# Fitting a minibinder to a mixed aromatic and charged surface on CcmA

The chemical problem at this site is to cover a greasy surface while satisfying the polar groups scattered through it. The target is CcmA from Bacillales, the ATP-binding protein of a heme ABC exporter. Its helices and loops present phenylalanines, tyrosines and leucines alongside lysine, arginine, aspartate and histidine, and burying any of the polar groups without a partner has a cost.

Target sequence: MIETKGLIKTIGDKVILRGVNLTIKKGESVAILGPNGAGKSTILKIIAGLMKATSGDVYIDGLNFKKDSYEMKKRIGFLAHNSFLYDHLTPLENLKFFGKLYGVSNIEEKAKELVNEVGLGFFIHDPVRSFSRGMLQRIAIARAIIHDPEILLFDEPHTGLDQEAIKLLNEVILKMKANGSTVIMVTHDFQQAVQTCDRVIIFRNGKIVEDLDNVKNNLALVTARYTEQVACL

Starting minibinder, 79 residues: MSKKEYKKADKKAEKIVQKFLKKIKGDDDDDFEEFLKMLQKEARKELKDEDPEVAQTILKRAELLFYGLWLPGLDEELR

Predicted structure:
């Protein structure tokens, strides 16, 4: 269970999050929607431990970052907006580098399996500098899950992907969810949100304005509620 | 660059990141983006006399290492 209590984030003079309370049950998949600047990536980075809230707390199964930072971060796989891949290294070399940092056992075998799972097996020995954004994103996804995290945090994971890469990403998300992982995804892609997530949260001006359950494959509901909460007001 | 040159770049990047981690030890600011900017600035000072292509490689490697250390255990090991 992920819980935020009164999260406030100020950057300079701008208030980004305005006292956000959020509870996500273990095994849930949640899409966070909203306009740019609504606080979506900010709350995701705070949950991931990449950004400190100005005030308020984050708990993961009762642990918090002040006391249990290492234990919380080991449970988290984060897909950043930036890929952070070394462009001279191959997919395998990039994954082995990050897997070693996480202390992953059998890293060679696991990295090979993940490269194949994300559809890059034929390119496993090619330096990634020549890869498309979609190919780089596939490697970044594999990196995010190489340590078998309980919680997956995806920041706009579908952006810039072709149709085949989108299909593969959705299959990874659904597989991890079926294995009991909790998923939070920040996205502007309503179709992908309803295909992969059980719940939709809509952010506006640093606040949650909508929290919809049972949204799977219900694009019409999500679109109508988003328009009402964000676009028509 | 040759394989040996990349290994030297990796070791230089590791030294830069380790020095930076010691510099920010005890800093209460857990903002990754701010620390990344500080790392970049410090690394460029260390690399000002390097060949530009070599310096870019070392910098990119340092950024990668810092990101990787931040996620799994940086806060625990930020002593």
């Amino acid at each position: 269970m992920i819980e935020t209590k009164g999260l406030i984030k100020t950057i300079g003079d701008k208030v980004i999050l305005r006292g956000v309370n959020l509870t996500i049950k273990k095994g849930e998949s949640v899409a966070i929607l909203g306009p740019n600047g609504a606080g979506k990536s900010t709350i995701l980075k705070i949950i991931a431990g990449l950004m400190k809230a100005t005030s308020g707390d984050v708990y993961i199964d009762g642990l918090n970052f002040k006391k249990d930072s290492y234990e919380m971060k080991k449970r988290i796989g984060f897909l950043a907006h930036n890929s952070f891949l070394y462009d001279h290294l191959t997919p395998l070399e990039n994954l082995k580098f990050f897997g070693k940092l996480y202390g992953v056992s059998n890293i060679e075998e696991k990295a090979k399996e993940l490269v194949n799972e994300v559809g890059l097996g034929f390119f496993i020995h090619d330096p990634v500098r020549s890869f498309s954004r979609g190919m780089l994103q596939r490697i970044a996804i594999a990196r995010a899950i190489i340590h078998d995290p309980e919680i997956l945090l995806f920041d706009e994971p579908h952006t810039g992907l072709d149709q085949e890469a989108i299909k593969l990403l959705n299959e990874v998300i659904l597989k991890m969810k079926a294995n009991g992982s909790t998923v939070i995804m920040v996205t502007h892609d309503f179709q992908q949100a309803v295909q992969t997530c059980d719940r939709v949260i809509i952010f506006r001006n640093g606040k949650i304005v909508e929290d919809l359950d049972n949204v799977k494959n219900n694009l019409a509901l999500v679109t109508a509620r988003y328009t009402e909460q964000v676009a028509c007001l | 660059m040759s394989k040996k040159e990349y290994k030297k770049a990796d070791k230089k990047a590791e030294k830069i990141v380790q020095k930076f981690l010691k510099k920010i030890k005890g800093d209460d600011d857990d903002d990754f983006e701010e620390f990344l900017k500080m790392l970049q600035k410090e690394a460029r000072k260390e690399l000002k006399d390097e060949d530009p292509e070599v310096a870019q490689t070392i910098l990119k490697r340092a950024e990668l290492l810092f990101y990787g250390l931040w996620l799994p255990g940086l806060d625990e090991e930020l002593r």

All structures here, and the direction of every change in binding, come from computation and have not been checked by measurement. Each design puts one mutation into the parent sequence, meaning the best-ranked binder so far, and is compared with that parent.

## Design 1: Y6D

Y6D replaces a tyrosine in the binder's first helix with aspartate. The starting binder cannot be placed reliably on the target, so we cannot say what Y6 touches.

After Y6D, the binder is predicted to bind tighter. D6 makes no consistent contact with the target in this model, so contacts do not explain the gain. One possibility is that a negative charge near the start of this lysine-rich helix steadies the binder itself. Y6D is carried forward into the parent sequence.

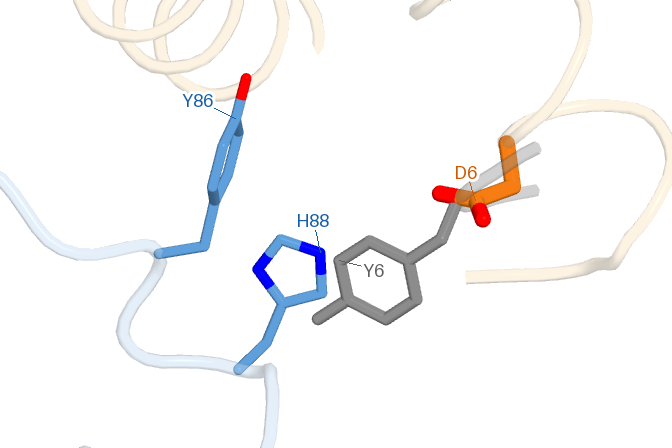
Close-up of binder mutation Y6D, with the old side chain in gray, the new one in orange and target residues Y86 and H88 in blue. These views use one predicted model apiece and draw its polar contacts as dashes; the text follows the consensus of the predictions, so the two can differ.

## Design 2: L71I

L71, in the binder's third helix, rests against F78 on a strand of the target. L71I keeps the size and hydrophobicity but moves the branch one carbon closer to the backbone.

The L71I substitution reduces predicted affinity for the target, and the model no longer settles on a binding mode. Shape probably matters here, since isoleucine may not meet the ring as leucine does and is somewhat less comfortable in a helix. L71 stays.

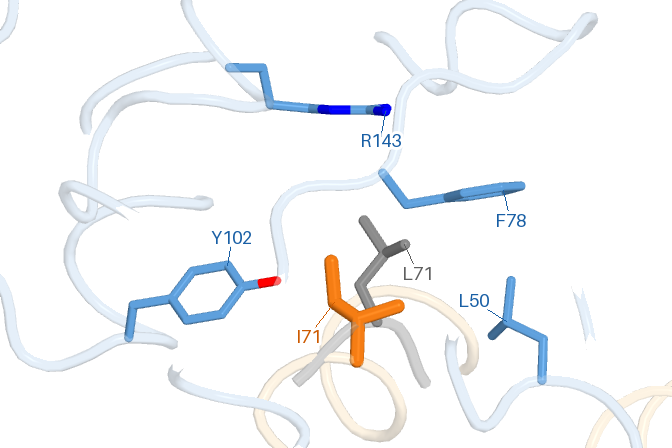
Binder mutation L71I with target residues L50, F78, Y102 and R143.

## Design 3: D31Y

D31 sits in a binder loop, where it forms a salt bridge with target K45 and lies against target M51. D31Y trades the small acid for a large neutral ring.

The D31Y variant is expected to bind the target far worse. Its placement is too uncertain to read contacts from. The lost charge may contribute, though the loop may also simply be unable to accommodate a tyrosine. The parent sequence keeps D31.

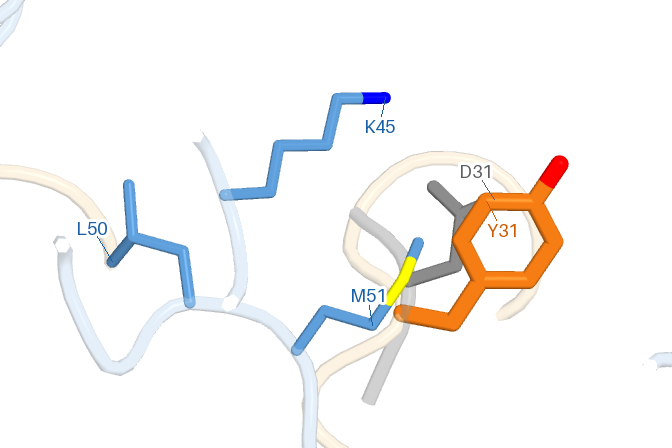
The D31Y variant laid onto the parent's pose, with target residues K45, L50 and M51.

## Design 4: E33K

E33, in the binder's second helix, also pairs with the charge of target K45. E33K makes this acidic position basic.

Applied to this binder, E33K is predicted to be strongly detrimental to binding, and no dependable complex emerges. The likely reason is electrostatic: an attraction to K45 becomes a repulsion between lysines. The mutation is dropped.

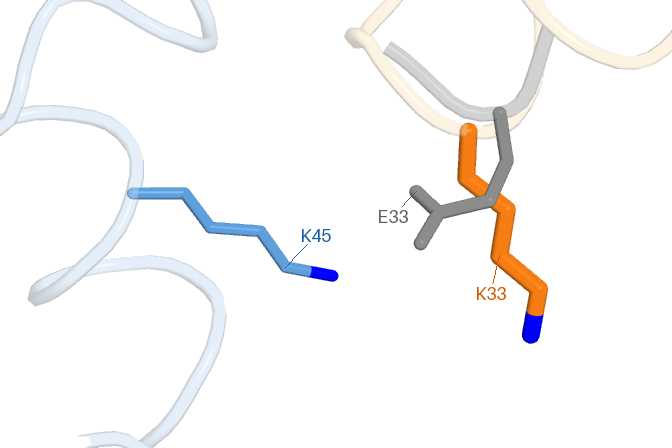
Binder mutation E33K beside target residue K45.

## Design 5: Y67H

Y67, in the binder's third helix, nestles against the target's F84 and F98. Y67H substitutes a smaller, more polar ring.

Y67H probably leaves the binder holding the target less tightly, according to the prediction. The modelled arrangement is unreliable, but I would infer that histidine offers the phenylalanines too little nonpolar surface. Y67 is retained.

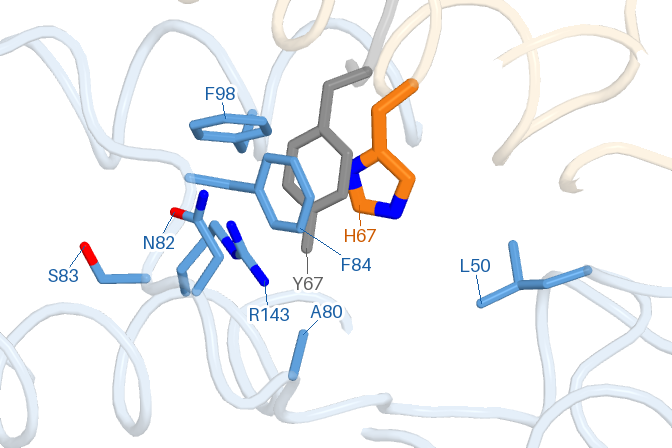
Binder mutation Y67H among target residues including A80, F84, F98 and R143.

## Design 6: L71H

L71H returns to the third-helix leucine that contacts target F78 and puts an imidazole ring in its place.

After L71H, the binder is predicted to bind more loosely, with no well-defined position on the target. Histidine's nitrogens need hydrogen-bond partners, which a phenylalanine is poorly equipped to supply. Together with L71I, this suggests that the position needs both the hydrophobicity and the shape of leucine. The parent sequence is unchanged.

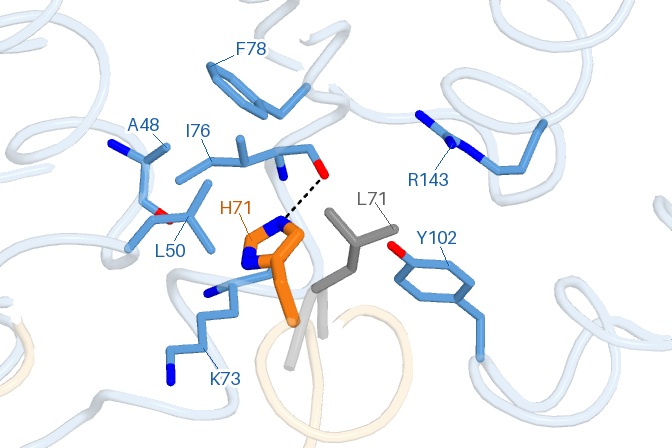
Binder mutation L71H with target residues including L50, K73, F78 and Y102.

## Design 7: F32I

F32, in the binder's second helix, meets the ring of target F84. F32I replaces it with a shorter, branched aliphatic side chain.

The F32I substitution lowers the computed affinity, and leaves the geometry of the complex in doubt. Isoleucine presumably lacks the reach and the flat face that phenylalanine presents to F84. F32 remains.

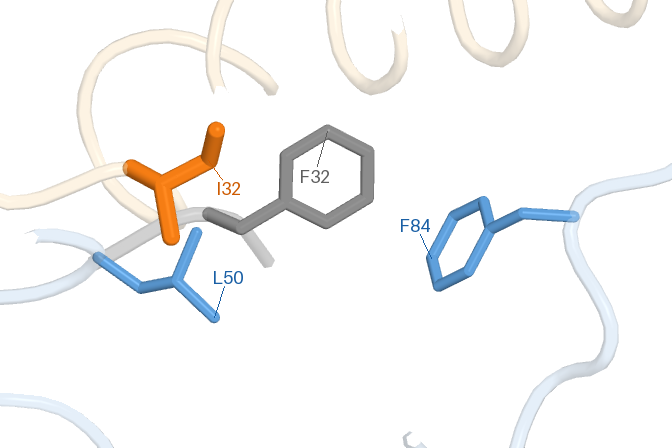
Binder mutation F32I with target residues L50 and F84.

## Design 8: P72E

P72 closes the binder's third helix and leans on target Y102. P72E exchanges its compact ring for a long, flexible acid.

The P72E variant is predicted to bind the target worse. There is no trustworthy model of the new contacts, but a carboxylate pressed against a tyrosine ring would probably shed water for little return. The mutation is not kept.

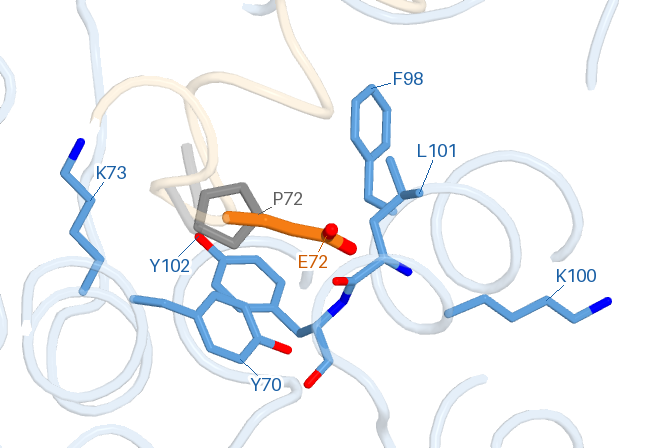
The P72E variant laid onto the parent's pose, with target residues including K73, L101 and Y102.

## Design 9: L64T

L64, in the binder's third helix, lies against the target loop residues F84, L85 and Y86. L64T shortens the side chain and adds a hydroxyl.

Applied to this binder, L64T is predicted to be highly beneficial for binding. T64 touches the same loop residues, and the differences appear elsewhere. Binder D10 gains a hydrogen bond to target H88, and binder F32 gains a main-chain hydrogen bond with the backbone of target L50. Binder D31 gives up its salt bridge to target K45, so that pairing appears dispensable and may not be the whole explanation for D31Y.

My reading is that the smaller side chain lets the binder settle differently against the loop, bringing distant polar groups into register. L64T joins Y6D in the parent sequence.

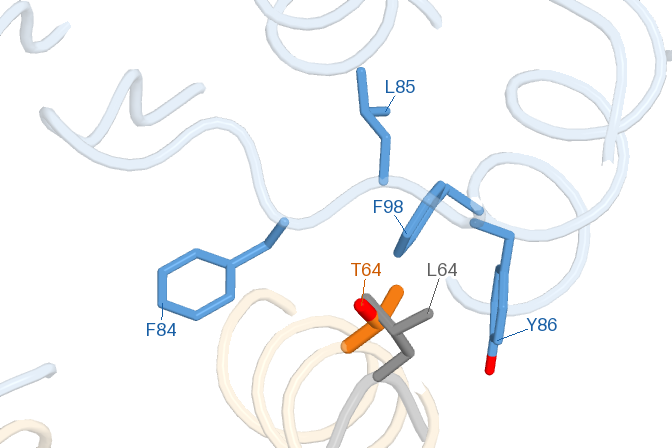
Binder mutation L64T with target residues F84, L85, Y86 and F98.

## Design 10: G73V

G73, in the loop after the binder's third helix, only grazes target Y70 and K73. G73V adds a branched hydrophobic side chain where there was none.

In the prediction, G73V leaves the binder gripping the target far less tightly. V73 now contacts target L101 and Y102, binder P72 meets target K73, and binder R61 forms a salt bridge with target D87. Meanwhile binder L65 loses target F97, and binder Y67 loses target A80.

Glycine allows backbone angles that are costly for valine, so the mutation may strain the turn and shift the preceding helix. New contacts alone do not make a better interface. G73 stays.

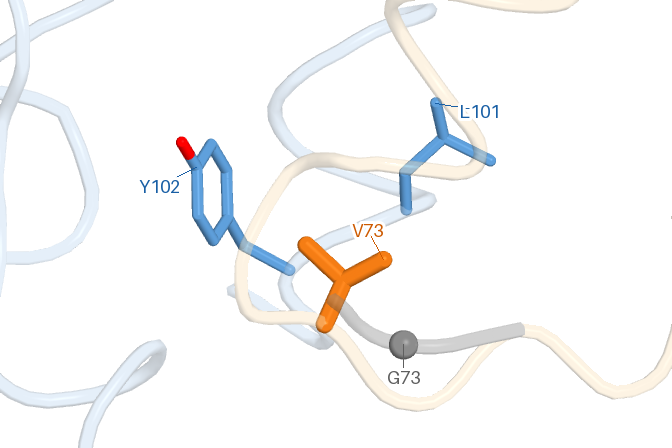
Binder mutation G73V, with the parent laid onto the new pose, beside target residues L101 and Y102.

## Design 11: R61M

R61, in the binder's third helix, lies along target Y86 and H88 and hydrogen-bonds to H88. It also sits near the like charge of target R129. R61M keeps a long side chain but removes the charge and the hydrogen-bond donors.

After R61M, the binder is expected to bind much more loosely. M61 still touches H88, but loses both the hydrogen bond and the contact with Y86. The hydrogen bonds from binder D10 to target H88 and from binder F32 to target L50 also go, as does the contact of binder L65 with target F97. In exchange, binder E33 rests against target K45 and L50, and binder E63 hydrogen-bonds to target N82.

A nonpolar residue here seems to reseat the binder, at a cost that outweighs any relief from repulsion. The parent sequence keeps R61.

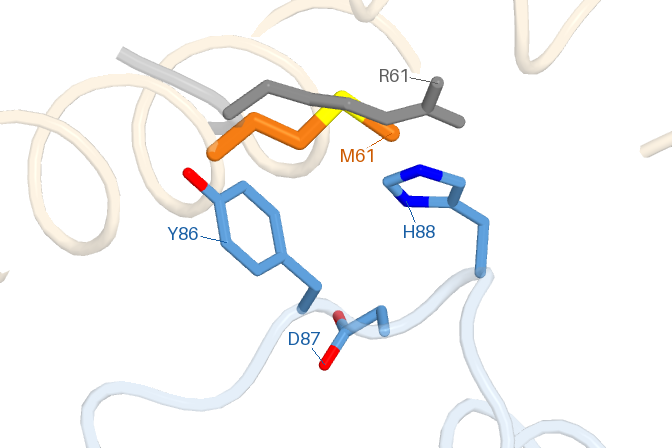
Binder mutation R61M with target residues Y86, D87 and H88.

## Design 12: L69Y

L69, in the binder's third helix, makes a hydrophobic contact with target L101. L69Y introduces a longer, stiffer side chain with a polar tip.

The L69Y substitution sharply reduces predicted affinity. Y69 still touches L101, so the contacts leave the loss unexplained, although the extra bulk may fit poorly. L69 is retained.

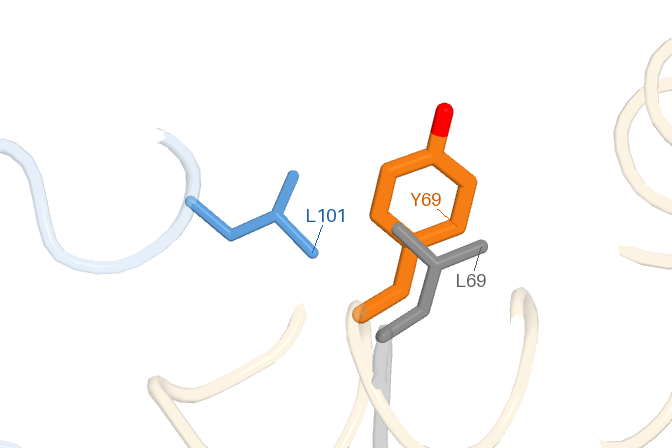
Binder mutation L69Y beside target residue L101.

## Design 13: Y67R

In the current parent sequence, Y67 of the third helix sits against target A80, F84 and R143. Y67R replaces its ring with a flexible, positively charged chain.

The Y67R variant is computed to bind the target far worse, and it has no convincing placement. Arginine would give up the aromatic packing and bring a positive charge close to R143. With Y67H, this points to a preference for a large, uncharged ring. Y67 stays.

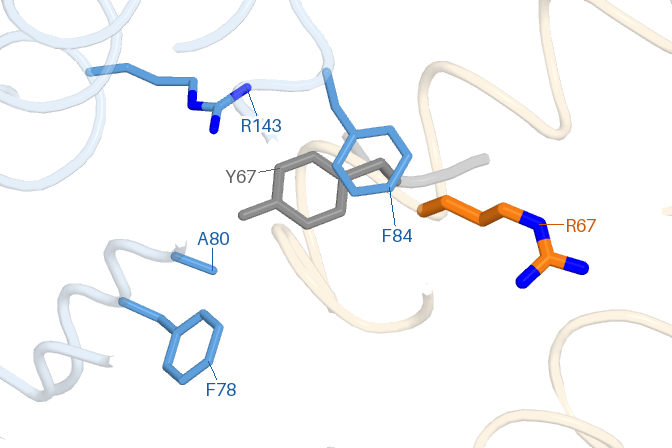
Binder mutation Y67R with target residues F78, A80, F84 and R143.

## Design 14: P72T

P72, at the end of the binder's third helix, now contacts target L101 as well as Y102. P72T substitutes a small, neutral residue and restores a backbone NH.

Applied to this binder, P72T is predicted to be beneficial for binding. T72 keeps the contacts with L101 and Y102. Binder W70 gains a backbone hydrogen bond to target K73, while binder Y67 parts from target A80.

Threonine probably fills much the same space as proline while letting the helix end relax. Glutamate also removes the proline yet ranks below its own parent, so being compact and uncharged seems to matter too. P72T is carried forward.

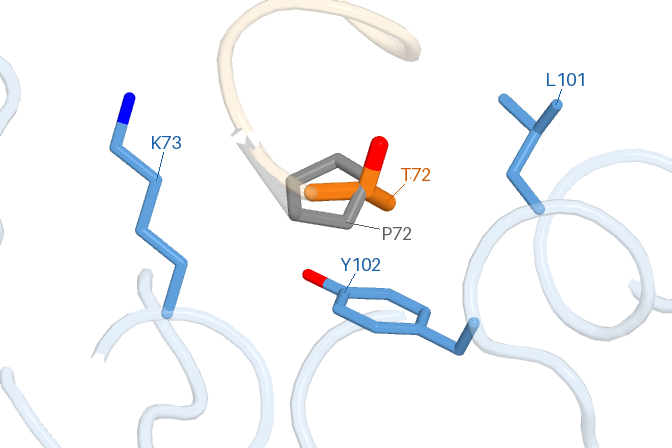
Binder mutation P72T with target residues K73, L101 and Y102.

## Design 15: R61N

In this parent sequence, binder R61 lies against target Y86 and H88. R61N puts a short, neutral amide at that third-helix position.

R61N is expected to leave the binder holding the target about as tightly. N61 keeps the contact with Y86 and lets go of H88, so neither arginine's charge nor its length appears essential. Comparison with R61M suggests that polarity, or the Y86 contact, is what counts, although those designs have different parents. With no clear gain, R61 remains.

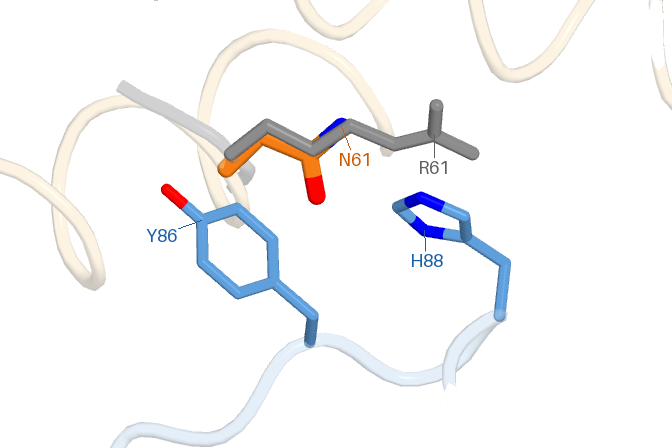
Binder mutation R61N with target residues Y86 and H88.

## The resulting binder

The best design of the series carries Y6D, L64T and P72T. It ranks far above the starting binder, and its interface is predicted with confidence.

Its sequence: MSKKEDKKADKKAEKIVQKFLKKIKGDDDDDFEEFLKMLQKEARKELKDEDPEVAQTILKRAETLFYGLWLTGLDEELR

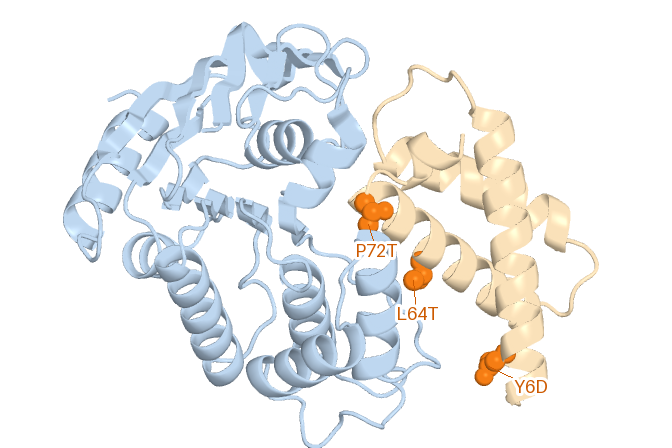
The whole final complex, with the target in pale blue, the binder in pale orange and the side chains that differ from the start as orange spheres.

## What CcmA wants from a binder

The predictions favor a closely fitted hydrophobic core, carried mainly by the binder's third helix. Target F84 is its hub, surrounded by binder F32, L36, E63, T64 and Y67. Further along, binder L65 meets target F97, binder W70 meets target L50, and binder L71 meets target F78. Large aromatic rings are preferred at binder positions 32 and 67, and leucine at 69 and 71. Compact, neutral threonine does best of the residues tried at 64 and 72, and glycine suits the turn at 73.

Around that core, the models favor complementary polar groups. Binder E33 pairs with target K45, binder K60 pairs with target D87, and binder D10 hydrogen-bonds to target H88. Backbone hydrogen bonds tie binder F32 and W70 to target L50 and K73, respectively. Aspartate is preferred to tyrosine at binder positions 6 and 31, with D6 touching target H88 in the final model. Binder position 61 appears to want a polar side chain that reaches target Y86.

The predictions argue against positive charge facing target K45 or R143, an acid against target Y102, and methionine at binder position 61. They also disfavor added bulk at binder positions 31, 69 and 73, and even a swap to isoleucine at 32 or 71, where shape seems to count as well as hydrophobicity.